User: The target is a DUF192 domain-containing protein from a Bdellovibrionales bacterium: MKLINQTRNNTICENVIEATSLFDRARGLLGYQSLTSDSTMWIAKCNSIHTWFMKFPIDVVFVDRGLVVKKVITNLRPWRITFPVWSADSVFEFNAGIAKNQNIQPGDQLYVGR

The starting binder is this nanobody: QVQLQESGGGLVQPGGSLRLSCAASGRSFSTYIMSWFRQAPGKEREFVATAGWIGGLTFYADSVQGRFTVSRDNAKNTVYLQMNSLKPEDTAVYYCAIGRVPGRGIRFEYWGQGTQVTVSS

Modelled complex:
């Protein structure tokens, strides 16, 4: 599965990882995050992100149920909790720098597919 | 029917103290996090402090570390924020929020109306 920005007509990442397994949830609780620059973690049913126990910053993109970007936080430092984005339904996490490099903006329409 | 009732806000001089409370009713929240956020005039809302479901599991924004203490009483379904050494920049509406933490994501499900804290000479 790819993450595509339909508004800007570009591929953001070639590999979308859905955070659905018990292992992925445990990794998230322990603050461990290891992604390639071509991957994103898609976390369903959340409106906030924590970085407890992490050792490096991340970028986070909050989207609504239709995958419209509601908020972009770049370089979210460890040991933080984000203010909830009440219109958000899920989040894409990236290595720090990706959201800026791919020019992801509030209002962009995203798509997950082949 | 979950209800959150915030209290303890007010006007205080710089260097003073206030204790905020947020009492939750309608169900047990012993496995949830209870968090404080604030919004100063003309600024974005920001994280202040979180009391985790495990004793001693607390987190603070850098700007309040060492001055504010978050605690909770699960028997009363209540989270507290003890604010010491208050500064004018702490002036804001303070909100409590309650959420689940199944992993990296947080689902904040309940949000209070806020209580005003004003630090002014």
């Amino acid at each position: 599965m790819k993450l595509i920005n339909q508004t800007r007509n570009n591929t953001i990442c070639e590999n979308v990882i859905e955070a659905t397994s018990l292992f992925d949830r445990a990794r998230g609780l322990l603050g461990y995050q290891s992604l390639t620059s071509d991957s994103t973690m898609w976390i369903a049913k959340c409106n906030s992100i924590h970085t407890w126990f992490m050792k490096f910053p991340i970028d986070v993109v909050f989207v609504d149920r239709g995958l419209v970007v509601k908020k972009v936080i770049t370089n979210l430092r460890p040991w933080r909790i984000t203010f909830p984005v009440w219109s958000a339904d899920s989040v894409f996490e990236f290595n720090a720098g990706i959201a800026k490099n791919q020019n992801i903006q509030p209002g962009d329409q995203l798509y997950v597919g082949r | 029917q979950v209800q959150l009732q915030e209290s303890g806000g007010g006007l205080v001089q710089p260097g003073g103290s206030l204790r905020l409370s947020c009492a939750a009713s309608g169900r047990s929240f012993s496995t949830y996090i209870m968090s404080w956020f604030r919004q100063a005039p003309g600024k974005e809302r920001e994280f202040v402090a979180t009391a985790g479901w495990i004793g001693g599991l607390t987190f603070y924004a850098d700007s309040v570390q060492g001055r504010f203490t978050v605690s909770r009483d699960n028997a009363k379904n209540t989270v507290y924020l003890q604010m010491n050494s208050l500064k004018p920049e702490d002036t804001a509406v303070y909100y409590c929020a309650i959420g689940r933490v199944p992993g990296r994501g947080i689902r904040f499900e309940y949000w209070g109306q806020g209580t005003q804290v004003t630090v002014s000479s």

Where does it sit?

Expert: Its CDR3 loop runs along target N47 to H50 and reaches E93, while its other loops and framework cover a hydrophobic patch including target W52, W79, I81, F83, P84 and W86. Numbering is sequential along each chain, not an antibody scheme. All structures and binding effects here are computed, not measured.

User: What do binder substitutions F to I at position 59 and R to Q at position 104 do?

Expert: The modelled interface deteriorates sharply, leaving no reliable pose. Binder F59 originally rests on target W52 and W79, while binder R104 forms a salt bridge with target E93. Neutral glutamine cannot keep that bridge, though either substitution could be responsible.

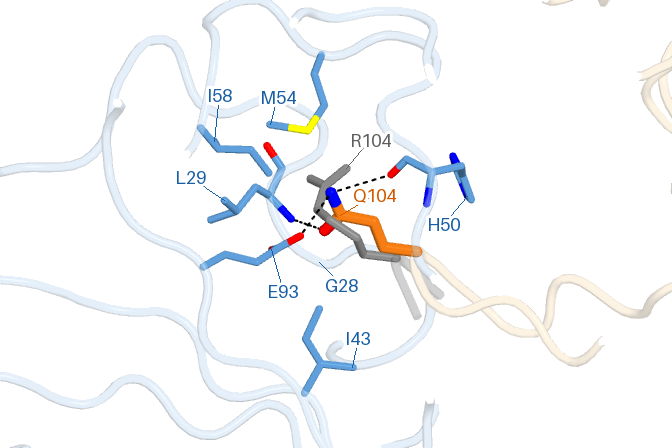
R to Q at position 104 near target H50, M54 and E93, with the old side chain gray, the new orange and the target blue. These views use one predicted model apiece and draw its polar contacts as dashes; the text follows the consensus of the predictions, so the two can differ.

User: And R to I at position 104 with I to L at position 106?

Expert: Computed binding drops steeply. In the starting design, both residues hydrogen-bond to the target backbone, and I106 lies against target S48, H50 and I81. The variant cannot be placed confidently, but lost charge and altered branching are plausible causes.

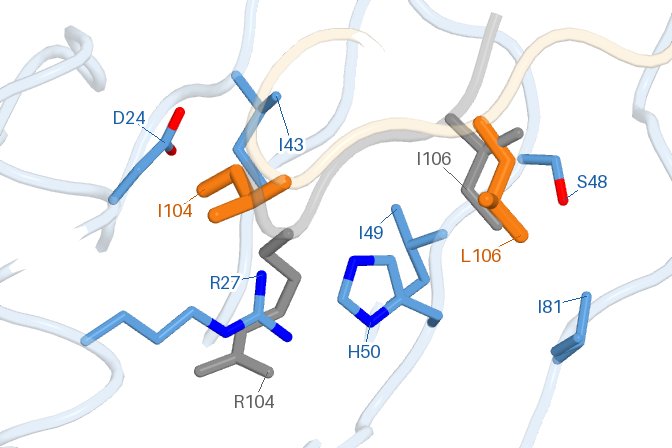
R to I at position 104 and I to L at position 106, with target S48, H50 and I81.

User: What about R to G at position 104 and R to S at position 107?

Expert: This is predicted to destabilize the complex greatly. It removes the long side chains that reach target E93 and K45, respectively, and no dependable arrangement emerges.

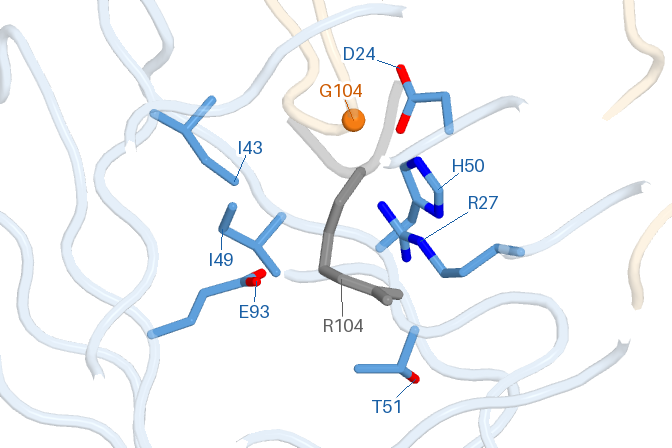
R to G at position 104, with target I49, H50 and E93.

User: F to L at position 59, plus G to E at position 103?

Expert: The pair is computed to be highly unfavorable. Binder G103 originally makes a backbone hydrogen bond to target H50. Glutamate adds bulk and charge there while position 59 loses its ring, but the pose is too uncertain to show which matters.

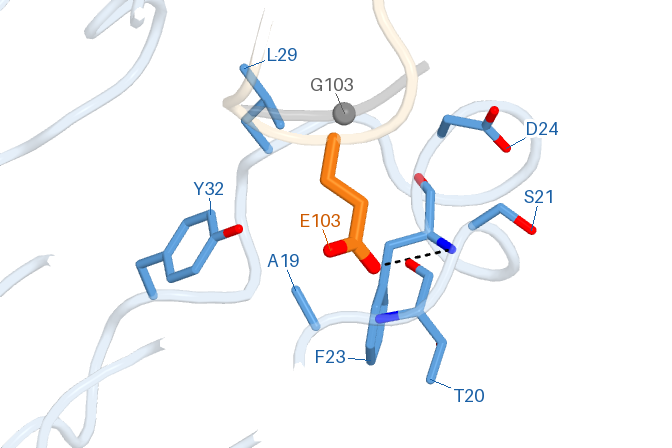
G to E at position 103, with target F23, D24 and L29.

User: How about I to Q at position 106 and R to N at position 107?

Expert: Computed binding falls far below the start, and the new contacts are unresolved. Polar glutamine may suit target I81 poorly, and asparagine may be too short to reach target K45.

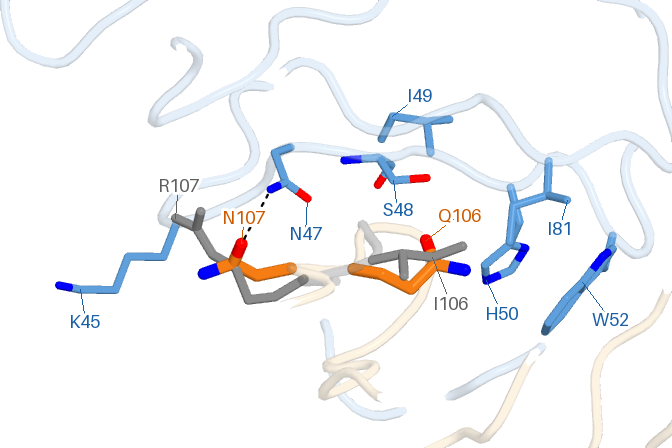
I to Q at position 106 and R to N at position 107, with target K45, H50 and I81.

User: I to V at position 33, with F to L at position 59?

Expert: Computed binding is essentially unchanged, so the start remains the best design so far. Binder V33 still meets target W52, and leucine keeps target W52 and W79 while adding R80 and I81. That tolerance suggests the position 103 glutamate caused the earlier loss.

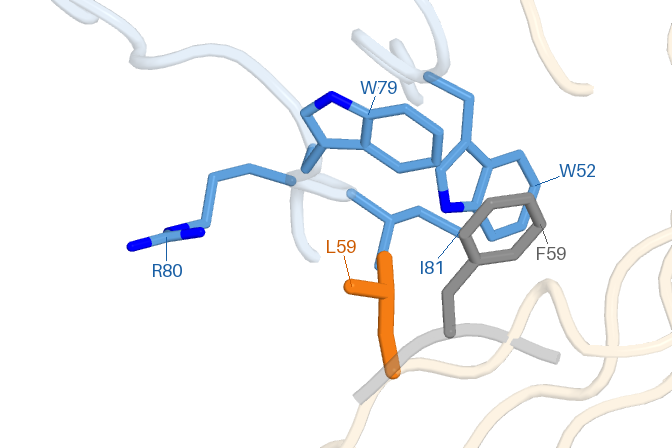
F to L at position 59, with target W52, W79, R80 and I81.

User: What of P to G at position 102 and G to K at position 103?

Expert: The modelled interface holds about level, and neither is kept. Position 102 loses a glancing contact with target R25, while position 103 trades its hydrogen bond to target H50 for contact with D24. That acidic neighbour might explain why lysine fares better than glutamate.

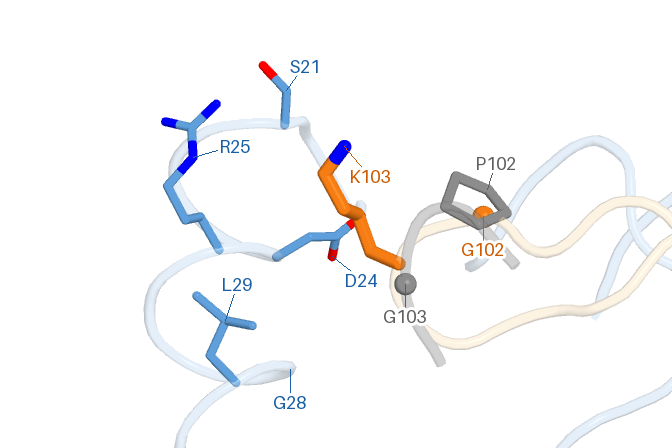
P to G at position 102 and G to K at position 103, with target D24 and R25.

User: And I to A at position 33 with W to I at position 53?

Expert: The modelled interface improves, making this the best design so far. Binder A33 lets go of target W52, but binder I53 touches both target H50 and W52, and binder F47 now reaches that tryptophan too. Smaller side chains may let the surfaces settle together, though neither substitution is isolated.

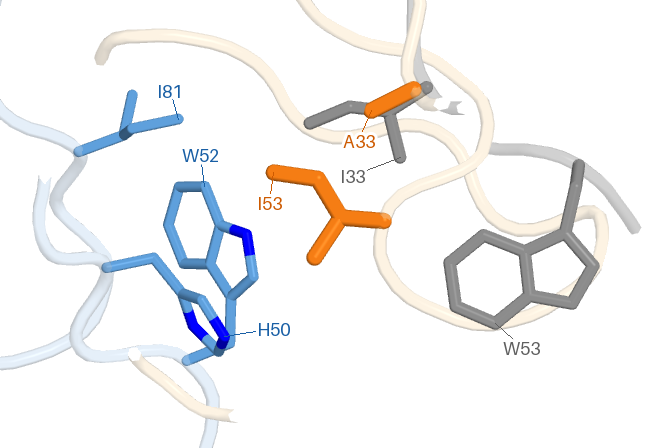
I to A at position 33 and W to I at position 53 near target H50, W52 and I81, with the old binder laid onto the new pose.

User: From there, I to V at position 53 and R to E at position 104?

Expert: These are predicted to be strongly destabilizing, with no trustworthy pose. Glutamate would probably repel target E93, the arginine's partner, and valine offers less surface to target H50 and W52.

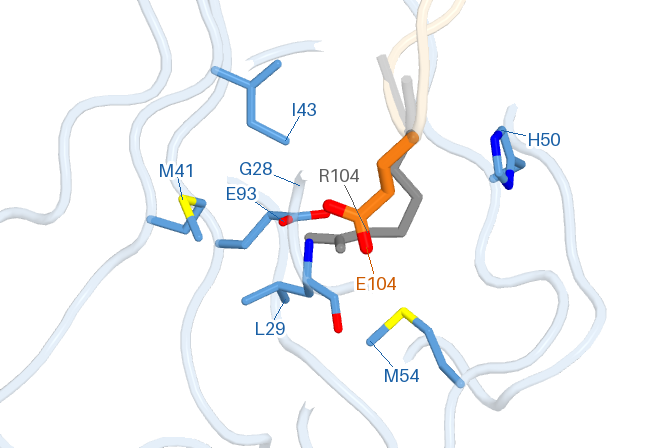
R to E at position 104, with target H50, M54 and E93.

User: T to L at position 50 and F to M at position 59?

Expert: Computed binding goes down heavily. Binder T50 only grazes target W52, whereas binder F59 now spans target W52, F53 and W79. Leucine might crowd this patch, or flexible methionine cover it poorly, but the variant's placement is uncertain.

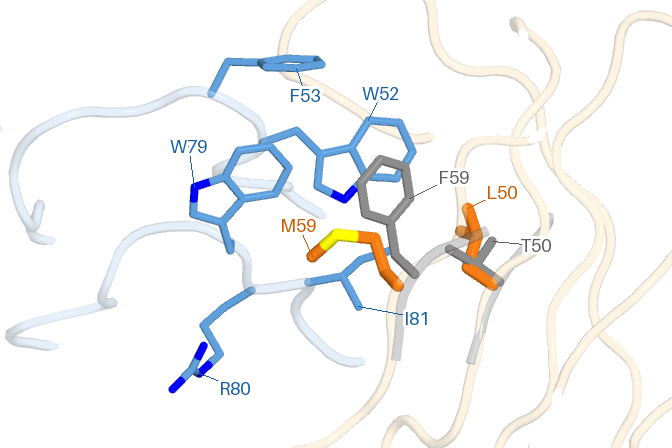
T to L at position 50 and F to M at position 59, with target W52, F53 and W79.

User: What about I to Q at position 54 and F to Y at position 59?

Expert: The modelled interface deteriorates severely and has no well-defined geometry. Binder I54 nestles against target L29, W52 and F53. Both substitutions bring polar groups to a greasy surface, where burying them is probably costly.

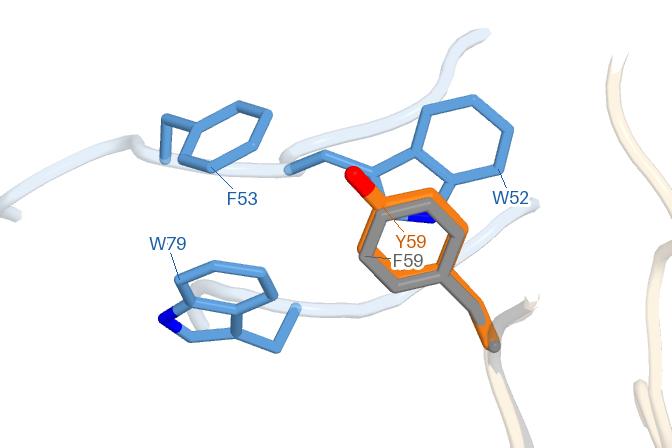
F to Y at position 59, with target W52, F53 and W79.

User: R to S at position 104, with R to I at position 107?

Expert: This trial is computed to be very unfavorable and yields no credible pose. Binder R107 only brushes target K45 to N47 here, so losing position 104's bridge to target E93 seems the likelier cause.

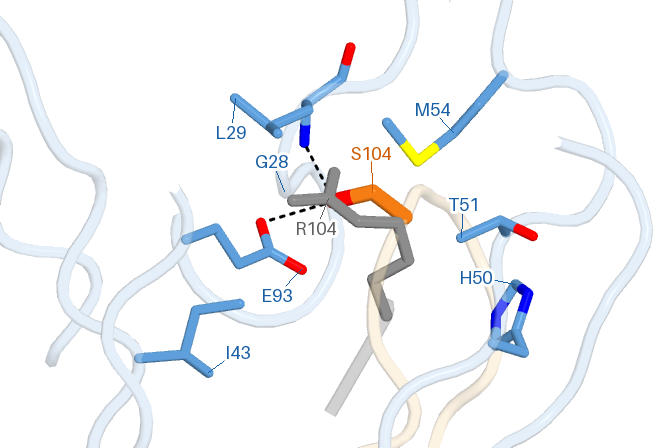
R to S at position 104, with target G28, H50 and E93.

User: And I to L at position 54 with F to L at position 108?

Expert: Computed binding plunges. Binder F108 lies across target S48, I81, P84 and W86, which leucine may be too small to span. Without a reliable structure, reshaping position 54 remains a possible cause too.

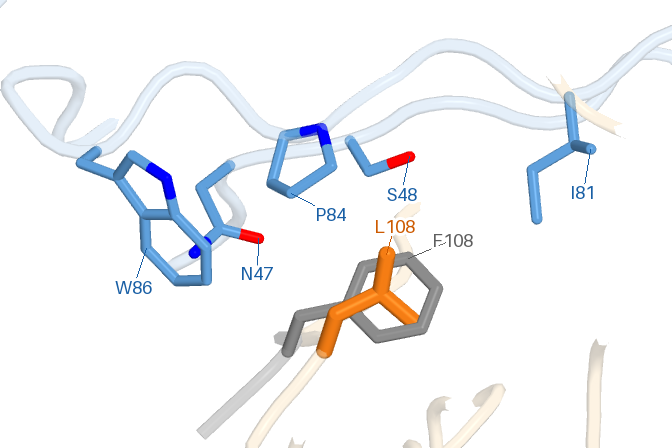
F to L at position 108, with target I81, P84 and W86.

User: S to T at position 28 and P to K at position 102?

Expert: Together they are predicted to stabilize the complex, and both join the best design so far. Position 28 makes no lasting target contact either way. Position 102 goes from skimming target R25 and A26 to leaning on K45. Since both lysines are positive, any benefit there may come from hydrocarbon contact or a freer loop.

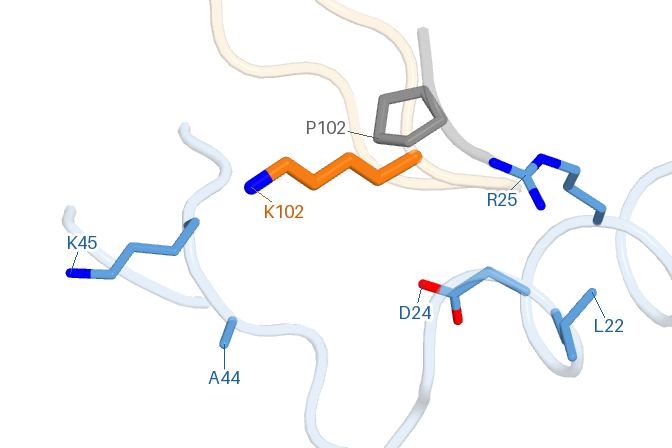
P to K at position 102, with target D24, R25 and K45.

User: How about L to W at position 57 and K to N at position 102?

Expert: The modelled interface deteriorates greatly. Position 57 retains target F53, while asparagine leaves target K45 to hydrogen-bond with R25. Binder F47 and I54 both lose target W52, which may outweigh the contacts gained.

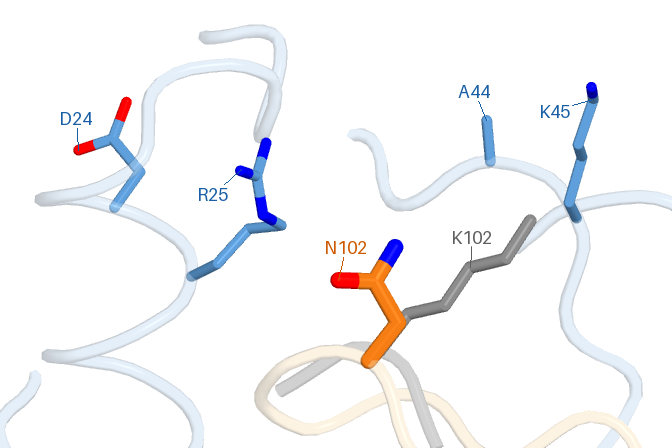
K to N at position 102, with target R25 and K45.

User: G to P at position 105, plus F to L at position 108?

Expert: A large destabilization is predicted, and the binder shifts. Proline presses on target R25 and C46, but leucine keeps only target P84, losing the ring's other partners and the backbone hydrogen bond to target N47. Either lost bulk or a stiffened loop could drive the shift.

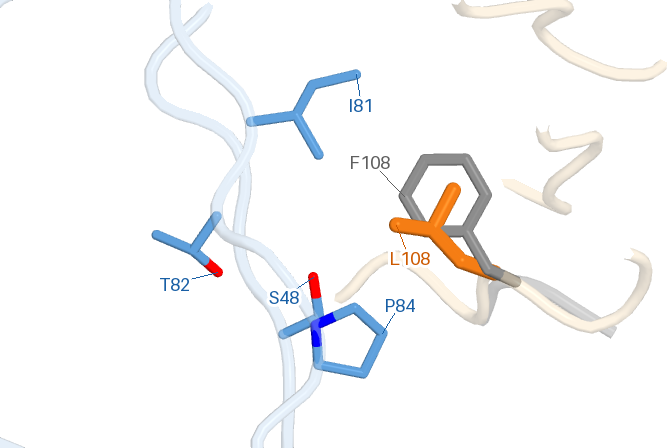
F to L at position 108 near target I81 and P84, with the old binder laid onto the new pose.

User: What of I to W at position 53 and K to R at position 102?

Expert: Computed binding goes down sharply. Tryptophan keeps target H50 and W52 and adds L29, but binder F47 and I54 lose target W52. Arginine sits beside the like-charged target R25. Crowding and repulsion may both contribute.

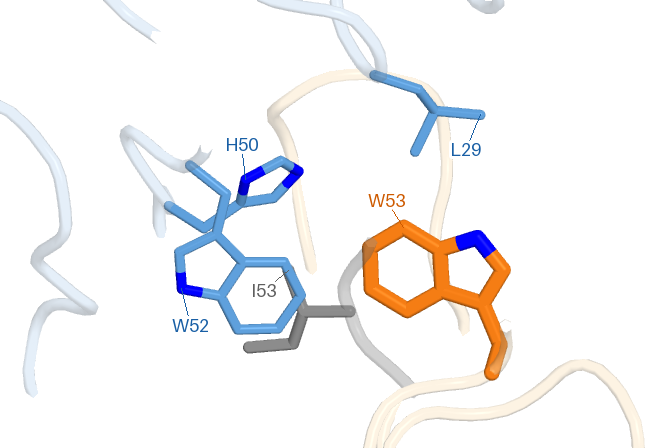
I to W at position 53 near target L29, H50 and W52, with the old binder laid onto the new pose.

User: And S to D at position 35 with R to K at position 104?

Expert: The combination is computed to be strongly unfavorable, with no convincing pose. Lysine keeps the charge but may not match arginine's geometry at target E93. Binder S35 has no stable target contact, though aspartate could disturb the nanobody itself.

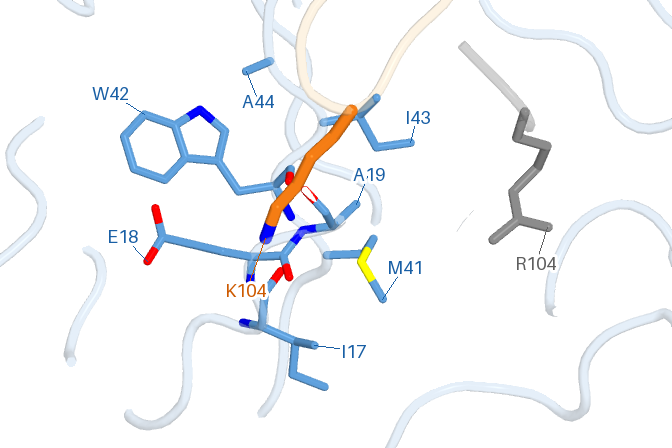
R to K at position 104 near target M41, W42 and I43, with the variant laid onto the earlier pose.

User: Which design is best overall?

Expert: The one carrying S to T at position 28, I to A at position 33, W to I at position 53 and P to K at position 102: QVQLQESGGGLVQPGGSLRLSCAASGRTFSTYAMSWFRQAPGKEREFVATAGIIGGLTFYADSVQGRFTVSRDNAKNTVYLQMNSLKPEDTAVYYCAIGRVKGRGIRFEYWGQGTQVTVSS

Its computed binding is far above the start's, and its predicted interface is moderately confident.

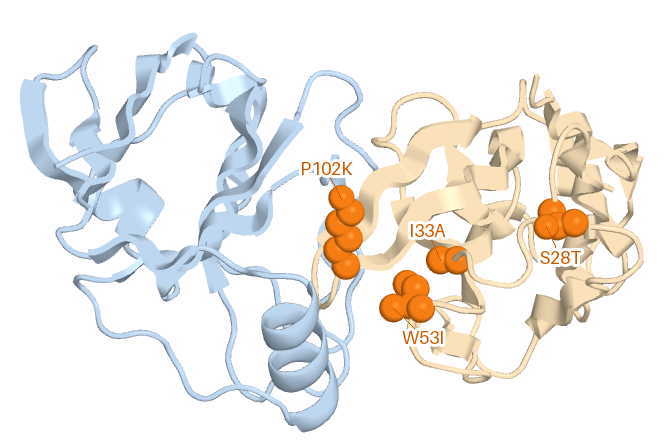
The final complex, with the target pale blue, the binder pale orange and side chains differing from the start as orange spheres.

User: What does this target want from a binder?

Expert: The predictions favor a CDR3 that pairs with the target backbone at N47, S48 and H50. It carries arginine at position 104 for target E93, isoleucine at 106 against target H50 and I81, and phenylalanine at 108 over target P84 and W86.

They also favor hydrophobic binder residues at 47, 53, 54 and 59 around target W52, with the smaller A33 and I53 together, and K102 alongside T28. Binder F37, W111 and D62, never varied, meet target F83, W86 and R80, respectively.

Because substitutions come in pairs, individual preferences are inferred. The predictions argue against replacing binder R104, shrinking F108, adding polarity at 54, 59 or 106, or placing glutamate at 103 or arginine at 102.